The target is an archaeal nicotinamide-nucleotide adenylyltransferase.

Target sequence: MAEKEGSARLPALLVGRFQPFHKGHLFMVRRILEDFDSIIIGIGSAQYSHAPRNPYASSERQNMIGRALEEEHIHSYDIIAIEDVGTHSKWVPHVESILPEFDVVFSNDPLTIRLFREKGYEVRELPLERREEYSGTEVRRRIASGEDWEQLVPKAVADYIKEIDGIRRIEETNELEGGQS

Starting minibinder: MKLTKEERLEIAREAAREIAERFGKEGFEKDKDLLKESFLNHYANNPITEEEAKEFFEEVYEEIKKEN

Structure prediction before any mutation:
Amino acid sequence: MAEKEGSARLPALLVGRFQPFHKGHLFMVRRILEDFDSIIIGIGSAQYSHAPRNPYASSERQNMIGRALEEEHIHSYDIIAIEDVGTHSKWVPHVESILPEFDVVFSNDPLTIRLFREKGYEVRELPLERREEYSGTEVRRRIASGEDWEQLVPKAVADYIKEIDGIRRIEETNELEGGQS
Amino acid sequence: MKLTKEERLEIAREAAREIAERFGKEGFEKDKDLLKESFLNHYANNPITEEEAKEFFEEVYEEIKKEN
Repeated sequence: MAEKEGSARLPALLVGRFQPFHKGHLFMVRRILEDFDSIIIGIGSAQYSHAPRNPYASSERQNMIGRALEEEHIHSYDIIAIEDVGTHSKWVPHVESILPEFDVVFSNDPLTIRLFREKGYEVRELPLERREEYSGTEVRRRIASGEDWEQLVPKAVADYIKEIDGIRRIEETNELEGGQS
Repeated sequence: MKLTKEERLEIAREAAREIAERFGKEGFEKDKDLLKESFLNHYANNPITEEEAKEFFEEVYEEIKKEN
């Protein structure tokens, strides 16, 4: 090819915690794939589980994402776990050591945006409709209170959360913190 | 072998300071709520409580405000 589109050969990178994967995340994946042939979904803070802000394990989050994307007939993806490292200056080199090459990074988190830009990456934000409702925090809050959380996540994710007794997971982690209950 | 709670607290405090230094006063004020949530998502995990992590973040934020 005499000319090349900027993202046609390399995947985009979407980084998030996905606690859990929700419809806002799915909208971002679909929007990105309008401009890119494939996507890497990087699961951040992969070492944490069974905590109020991080109730689900990396493997559980990977299952949620995989089932949701397959339900939507999205096949051009990789899901890769990324653990936190000790200092922020080492985080992007850490990402580079474990992921294949990627083009544009998508994130709405200002720290993530800053860290990737410092290393020379193009980083784009994706505005989200109804961002207060389509957030991991709101999904987890509704699970804990018994409100209707299933409408905020893909059906495959709701089914998987019930399959792994994931409602109890959130109740247990909230009891340990003595937290917002 | 395993980090003590005190060692984890020091790591979290240093991480909050790195954020403050990286963004400076104006950047921190612009995105304070988002930066706080990002910090809490990473550092308010056992053995560090939500309240302890919030206190570290606010302490560092007050320090950055004084520098200018």

Every structure here was predicted, and each verdict on binding was computed from those models rather than measured.

The first design, E18F+F23L+D31F+L40A, sent computed binding sharply down. In the starting binder, Glu18 hydrogen-bonded to the target's His88, which phenylalanine cannot imitate. The binder's Phe23 and Asp31 lay against target Pro110, and its Leu40 against target Arg53. The variant had no reliable placement, so its own contacts were unknown, and the starting sequence remained the incumbent, the best design so far.

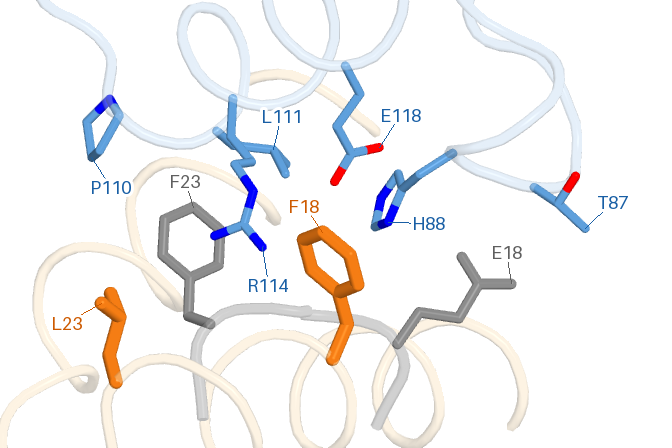
E18F and F23L overlaid on the incumbent's pose near target His88, Pro110 and Leu111, with old side chains gray, new ones orange and target residues blue. Here and below, any dashes link polar atoms that lie close in one sampled model; only those that persist from model to model count as bonds in the text.

D31S+E37V+N41R was predicted to be very damaging, and the model could not settle on a pose. Valine gave up the salt bridge from binder Glu37 to target Arg53. Binder Asn41 had hydrogen-bonded to the target's Arg17 and Arg53, so an arginine there plausibly brought repulsion as well.

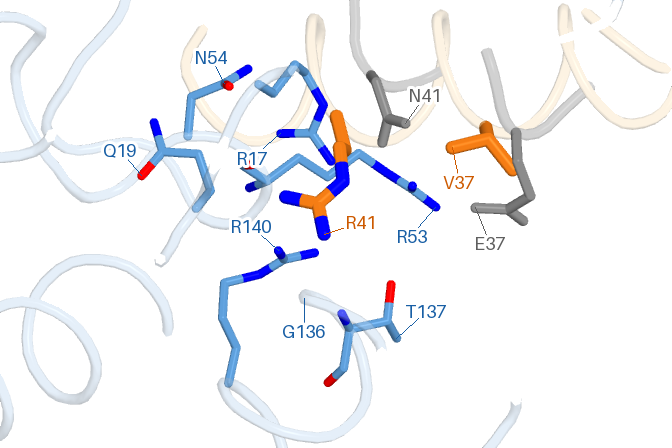
N41R and E37V overlaid on the incumbent's pose beside target Arg17, Arg53 and Asn54.

With E18R+I19G+D31F, the modelled interaction became much weaker. The binder's Ile19 had rested on target His88 and Leu111. Glycine offers no side chain for that job and tends to loosen helices, while arginine reversed the charge at neighbouring position 18. Either could have contributed, but the complex was too uncertain to tell.

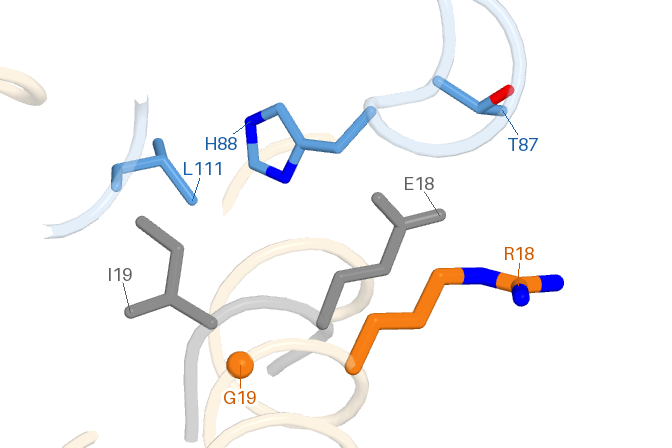
E18R and I19G overlaid on the incumbent's pose by target Thr87, His88 and Leu111.

Computed binding also fell steeply for E18N+F23V+T49D, leaving no trustworthy pose. Asparagine can hydrogen-bond but has less reach than glutamate, and valine would cover less of the target's Pro110, Leu111 and Arg114 than the binder's Phe23 had. Binder Thr49 had only grazed target Glu177.

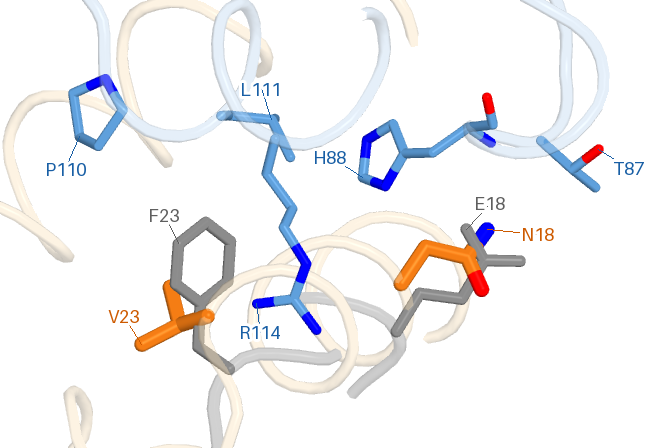
F23V and E18N overlaid on the incumbent's pose near target His88, Pro110, Leu111 and Arg114.

E18Q+R22K+S38Y+L40W made the modelled interaction far weaker, with no dependable docking. Binder Arg22 had formed a salt bridge with target Glu118 and lain along Arg114 and Leu115; lysine keeps the charge but loses the flat guanidinium group. Bulky rings also replaced the binder's Leu40 and Ser38, the small hydrogen-bond partner of target Asp109, and may have crowded the interface.

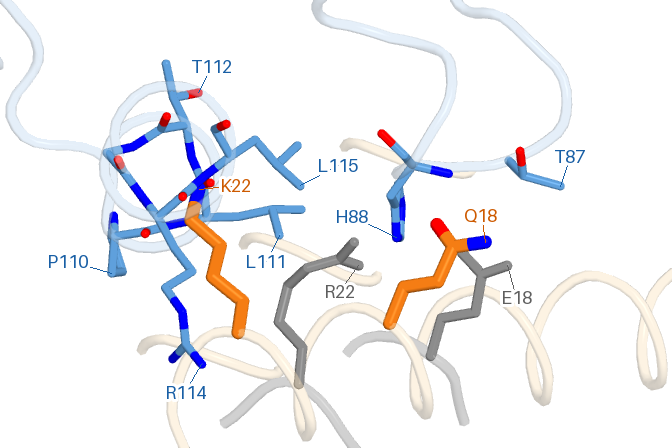
R22K and E18Q overlaid on the incumbent's pose by target His88, Leu111, Arg114 and Leu115.

R22K+F23Y+D31S+L40Y was predicted to be severely damaging, although it kept the binder's Glu18 and Ser38. Tyrosine at 23 added a hydroxyl near the target's nonpolar Pro110 and Leu111, where it might lack a partner. With no credible pose, blame could not be divided among the mutations.

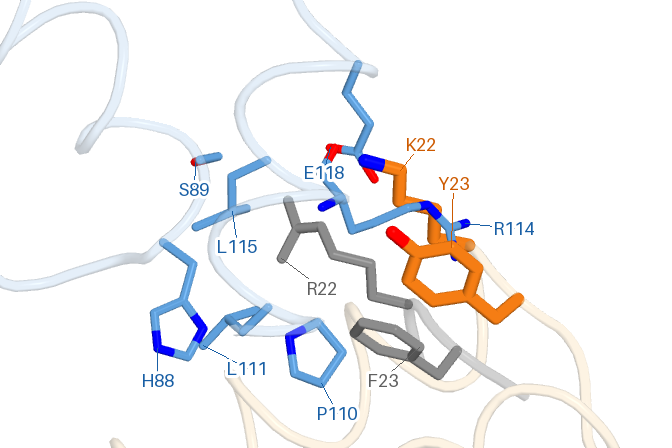
R22K and F23Y overlaid on the incumbent's pose near target Pro110, Leu111, Arg114 and Glu118.

For I19L+N41D+N45Y, computed binding went down. Binder Asp41 made salt bridges with target Arg17 and Arg53 in place of asparagine's hydrogen bonds. However, Leu19 kept target Leu111 while losing His88, and Tyr45 lay against target Tyr48 and Ala51 without the old hydrogen bond to Asn54. Elsewhere, binder Ile11 reached target Gly86, but binder Asp31 left Pro110 and His42 lost its bond to target Ser45. The new charge pairing apparently did not make up for the losses.

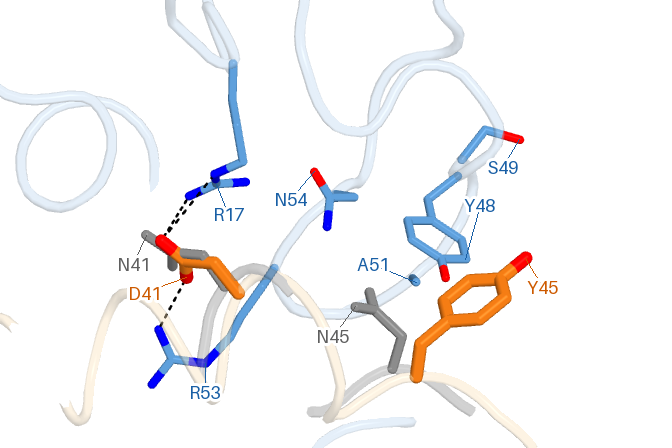
N41D and N45Y among target Arg17, Tyr48, Ala51, Arg53 and Asn54.

The modelled interaction got much weaker with R22E+H42N+N45D, and its geometry was uncertain. Glutamate at 22 would face the target's Glu118, turning an attraction into a likely repulsion. The design also replaced binder His42, which had hydrogen-bonded to target Ser45 and Asp84, and put a charge on binder position 45, beside target Tyr48 and Asn54.

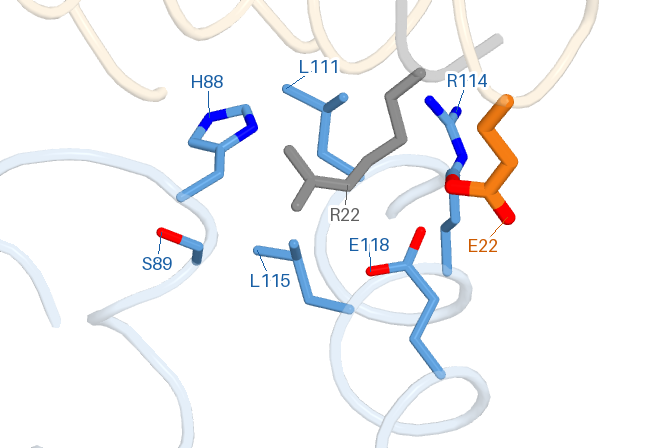
R22E near target Arg114, Leu115 and Glu118.

E18H+D31E+N41T+E50D brought a large drop in computed binding and could not be placed reliably. Threonine branches close to the backbone and may have been unable to reproduce binder Asn41's bonds to the target arginines. Histidine altered the binder's contact point for target His88, while Asp50 shortened an acid that had paired with target Arg53.

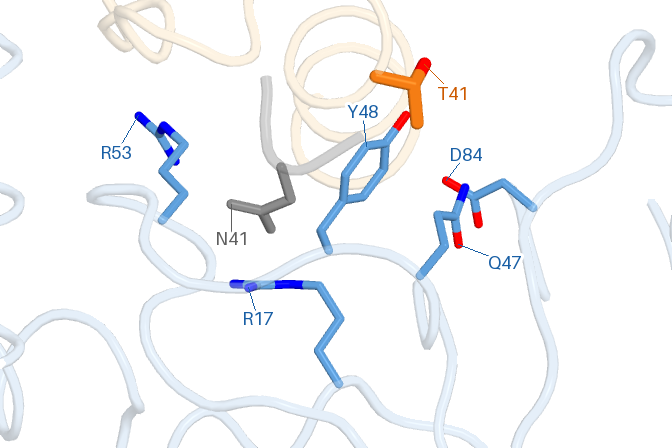
N41T overlaid on the incumbent's pose by target Arg17, Tyr48 and Arg53.

I11E+Y43H+E55K was predicted to be advantageous and became the incumbent. Binder Glu11 settled against target Gly86, where isoleucine had made no lasting contact. His43 only brushed target His88, as tyrosine had, and position 55 stayed out of contact. The binder's Glu18 also gained packing against target Thr87, and its His42 against Asp84. A snugger fit along this stretch may explain the gain, though no single mutation could be credited.

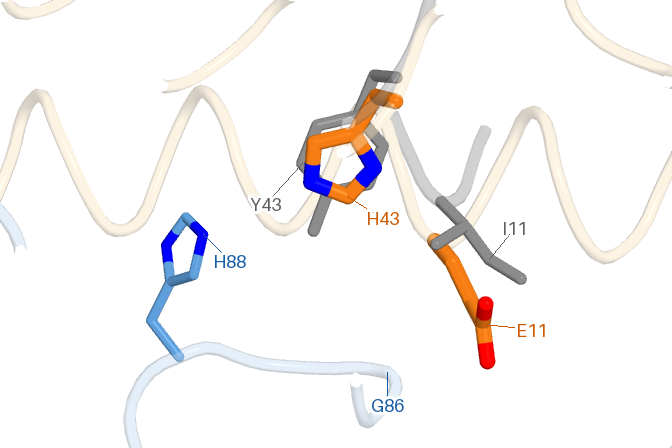
Y43H and I11E beside target Gly86 and His88.

On that new background, R8F+E14D+E18L sent computed binding far down. The incumbent's Arg8 had packed against and hydrogen-bonded to target Tyr48, whereas Phe8 found no stable partner. Asp14 lost a faint contact with target Thr87. Leu18 gave up glutamate's hydrogen bonds to target His88 and Ser89 and lay against Leu111 and Arg114 instead. The binder shifted, gaining some contacts but pulling its Ile19 off His88 and its Arg22 off Leu115, which suggests that the lost polar bonds had helped hold the first helix in register.

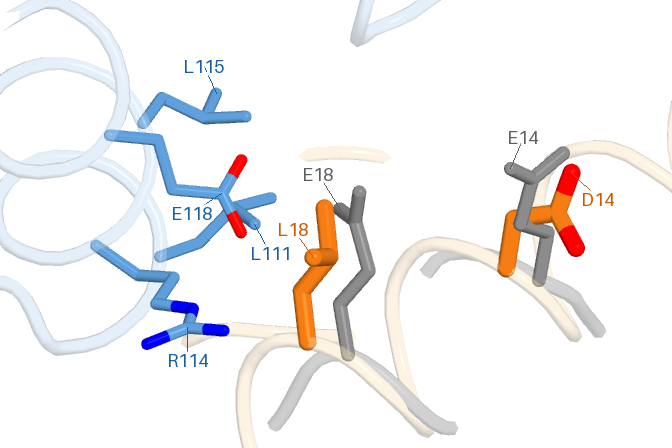
E18L and E14D near target Leu111, Arg114, Leu115 and Glu118, with the old binder overlaid on the new pose.

F28M+K30E+E37D+I48V strengthened the modelled interaction and took over as incumbent, keeping the earlier I11E+Y43H+E55K. Binder Asp37 preserved the salt bridge to target Arg53 with a shorter side chain. Binder positions 28, 30 and 48 had no persistent target contact before or after, so the contacts did not explain the improvement.

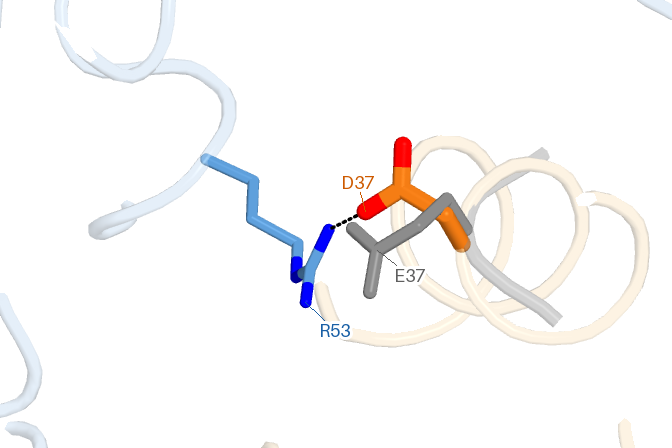
E37D beside target Arg53.

A15G+L34K+E58K was predicted to be tolerated, with computed binding about level, and was not carried forward. Binder Gly15 skimmed target His88 just as alanine had, and position 58 made no regular contact. Lys34 still rested on target Pro110, presumably using its hydrocarbon stem as leucine had, although its positive charge sat near target Arg131.

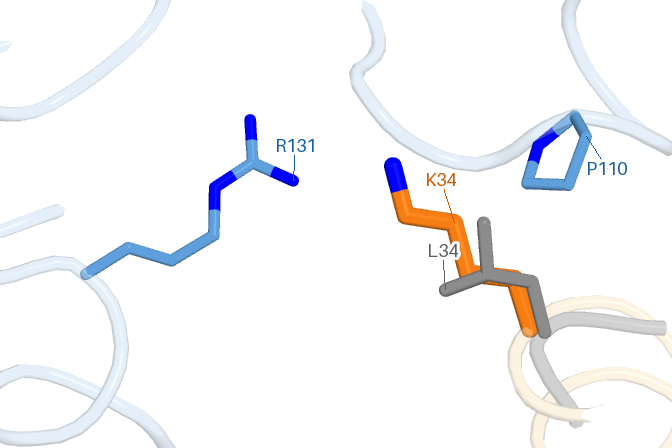
L34K next to target Pro110 and Arg131.

Computed binding plunged with R17E+K32Y+D37E+N45D, and no convincing pose emerged. The binder's Arg17 and Lys32 had not engaged the target, and Glu37 had paired with target Arg53 in earlier designs. That made N45D a suspect, since aspartate lacks the amide donor that asparagine may have used with target Asn54, though effects on the binder's own fold were also possible.

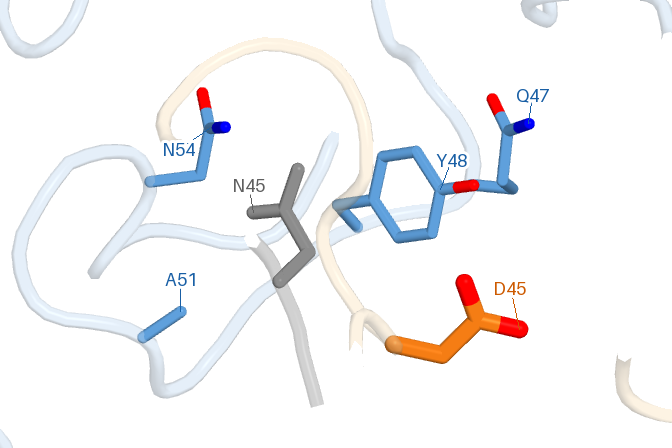
N45D overlaid on the incumbent's pose near target Tyr48, Ala51 and Asn54.

R8F+R22H+L34K+E50Q was predicted to be highly damaging and left the placement in doubt. L34K had already appeared in a tolerated design, which pointed toward the other mutations. Those removed the binder side chains that hydrogen-bonded to target Tyr48 and formed salt bridges with Glu118 and, from position 50, Arg53.

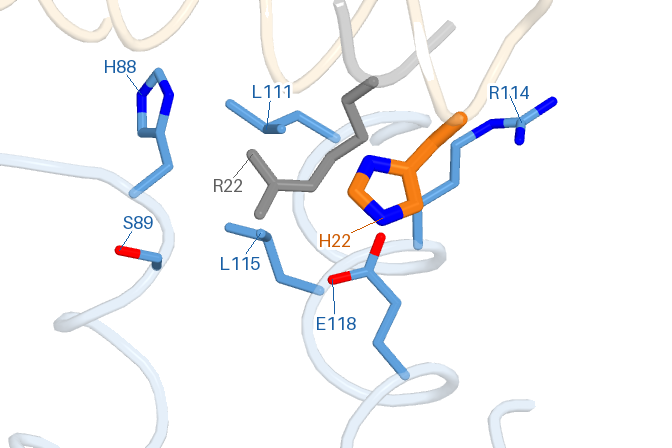
R22H near target Arg114, Leu115 and Glu118.

The best design overall was therefore I11E+F28M+K30E+E37D+Y43H+I48V+E55K, with a confidently modelled interface and computed binding far above the start.

Final sequence: MKLTKEERLEEAREAAREIAERFGKEGMEEDKDLLKDSFLNHHANNPVTEEEAKKFFEEVYEEIKKEN

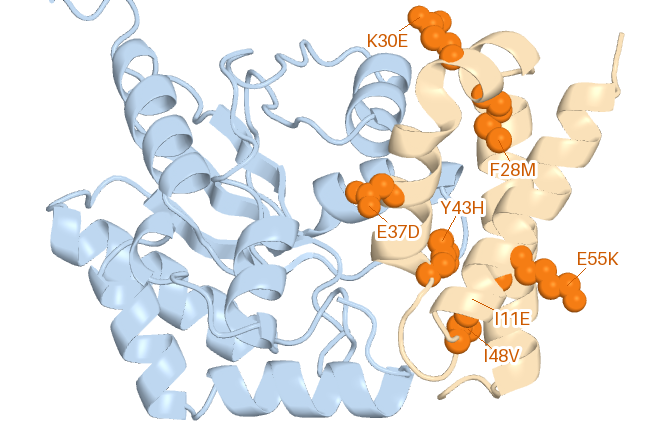
The final complex, with the target pale blue, the binder pale orange and side chains that differ from the start as orange spheres.

The predictions favored keeping the central contacts and making changes around them. On the binder's first helix, that meant Arg8 for target Tyr48, Glu18 to hydrogen-bond with His88, and Arg22 to pair with Glu118. Nonpolar Ile19 and Phe23 covered the target's Leu111 region, and Leu34 and Leu35 from the second helix met Pro110, with lysine also tolerated at 34.

Around the target's Arg17 and Arg53, the models favored acidic or neutral polar partners: binder Asp37 and Glu50 for salt bridges and Asn41 for hydrogen bonds, with Leu40 packed alongside. Small, polar Ser38 served target Asp109, His42 served Ser45 and Asp84, and Asn45 served Tyr48 and Asn54.

The changes to avoid, by these predictions, were those that set like charges against target Glu118 or the Arg17 and Arg53 pair, shrank the nonpolar side chains at binder positions 19 and 23, or traded hydrogen-bonding residues for bulky rings. Every design that altered binder position 18, 22, 23, 40, 41 or 45 lost computed binding, but mutations always came in groups, so the importance of each position remains an inference.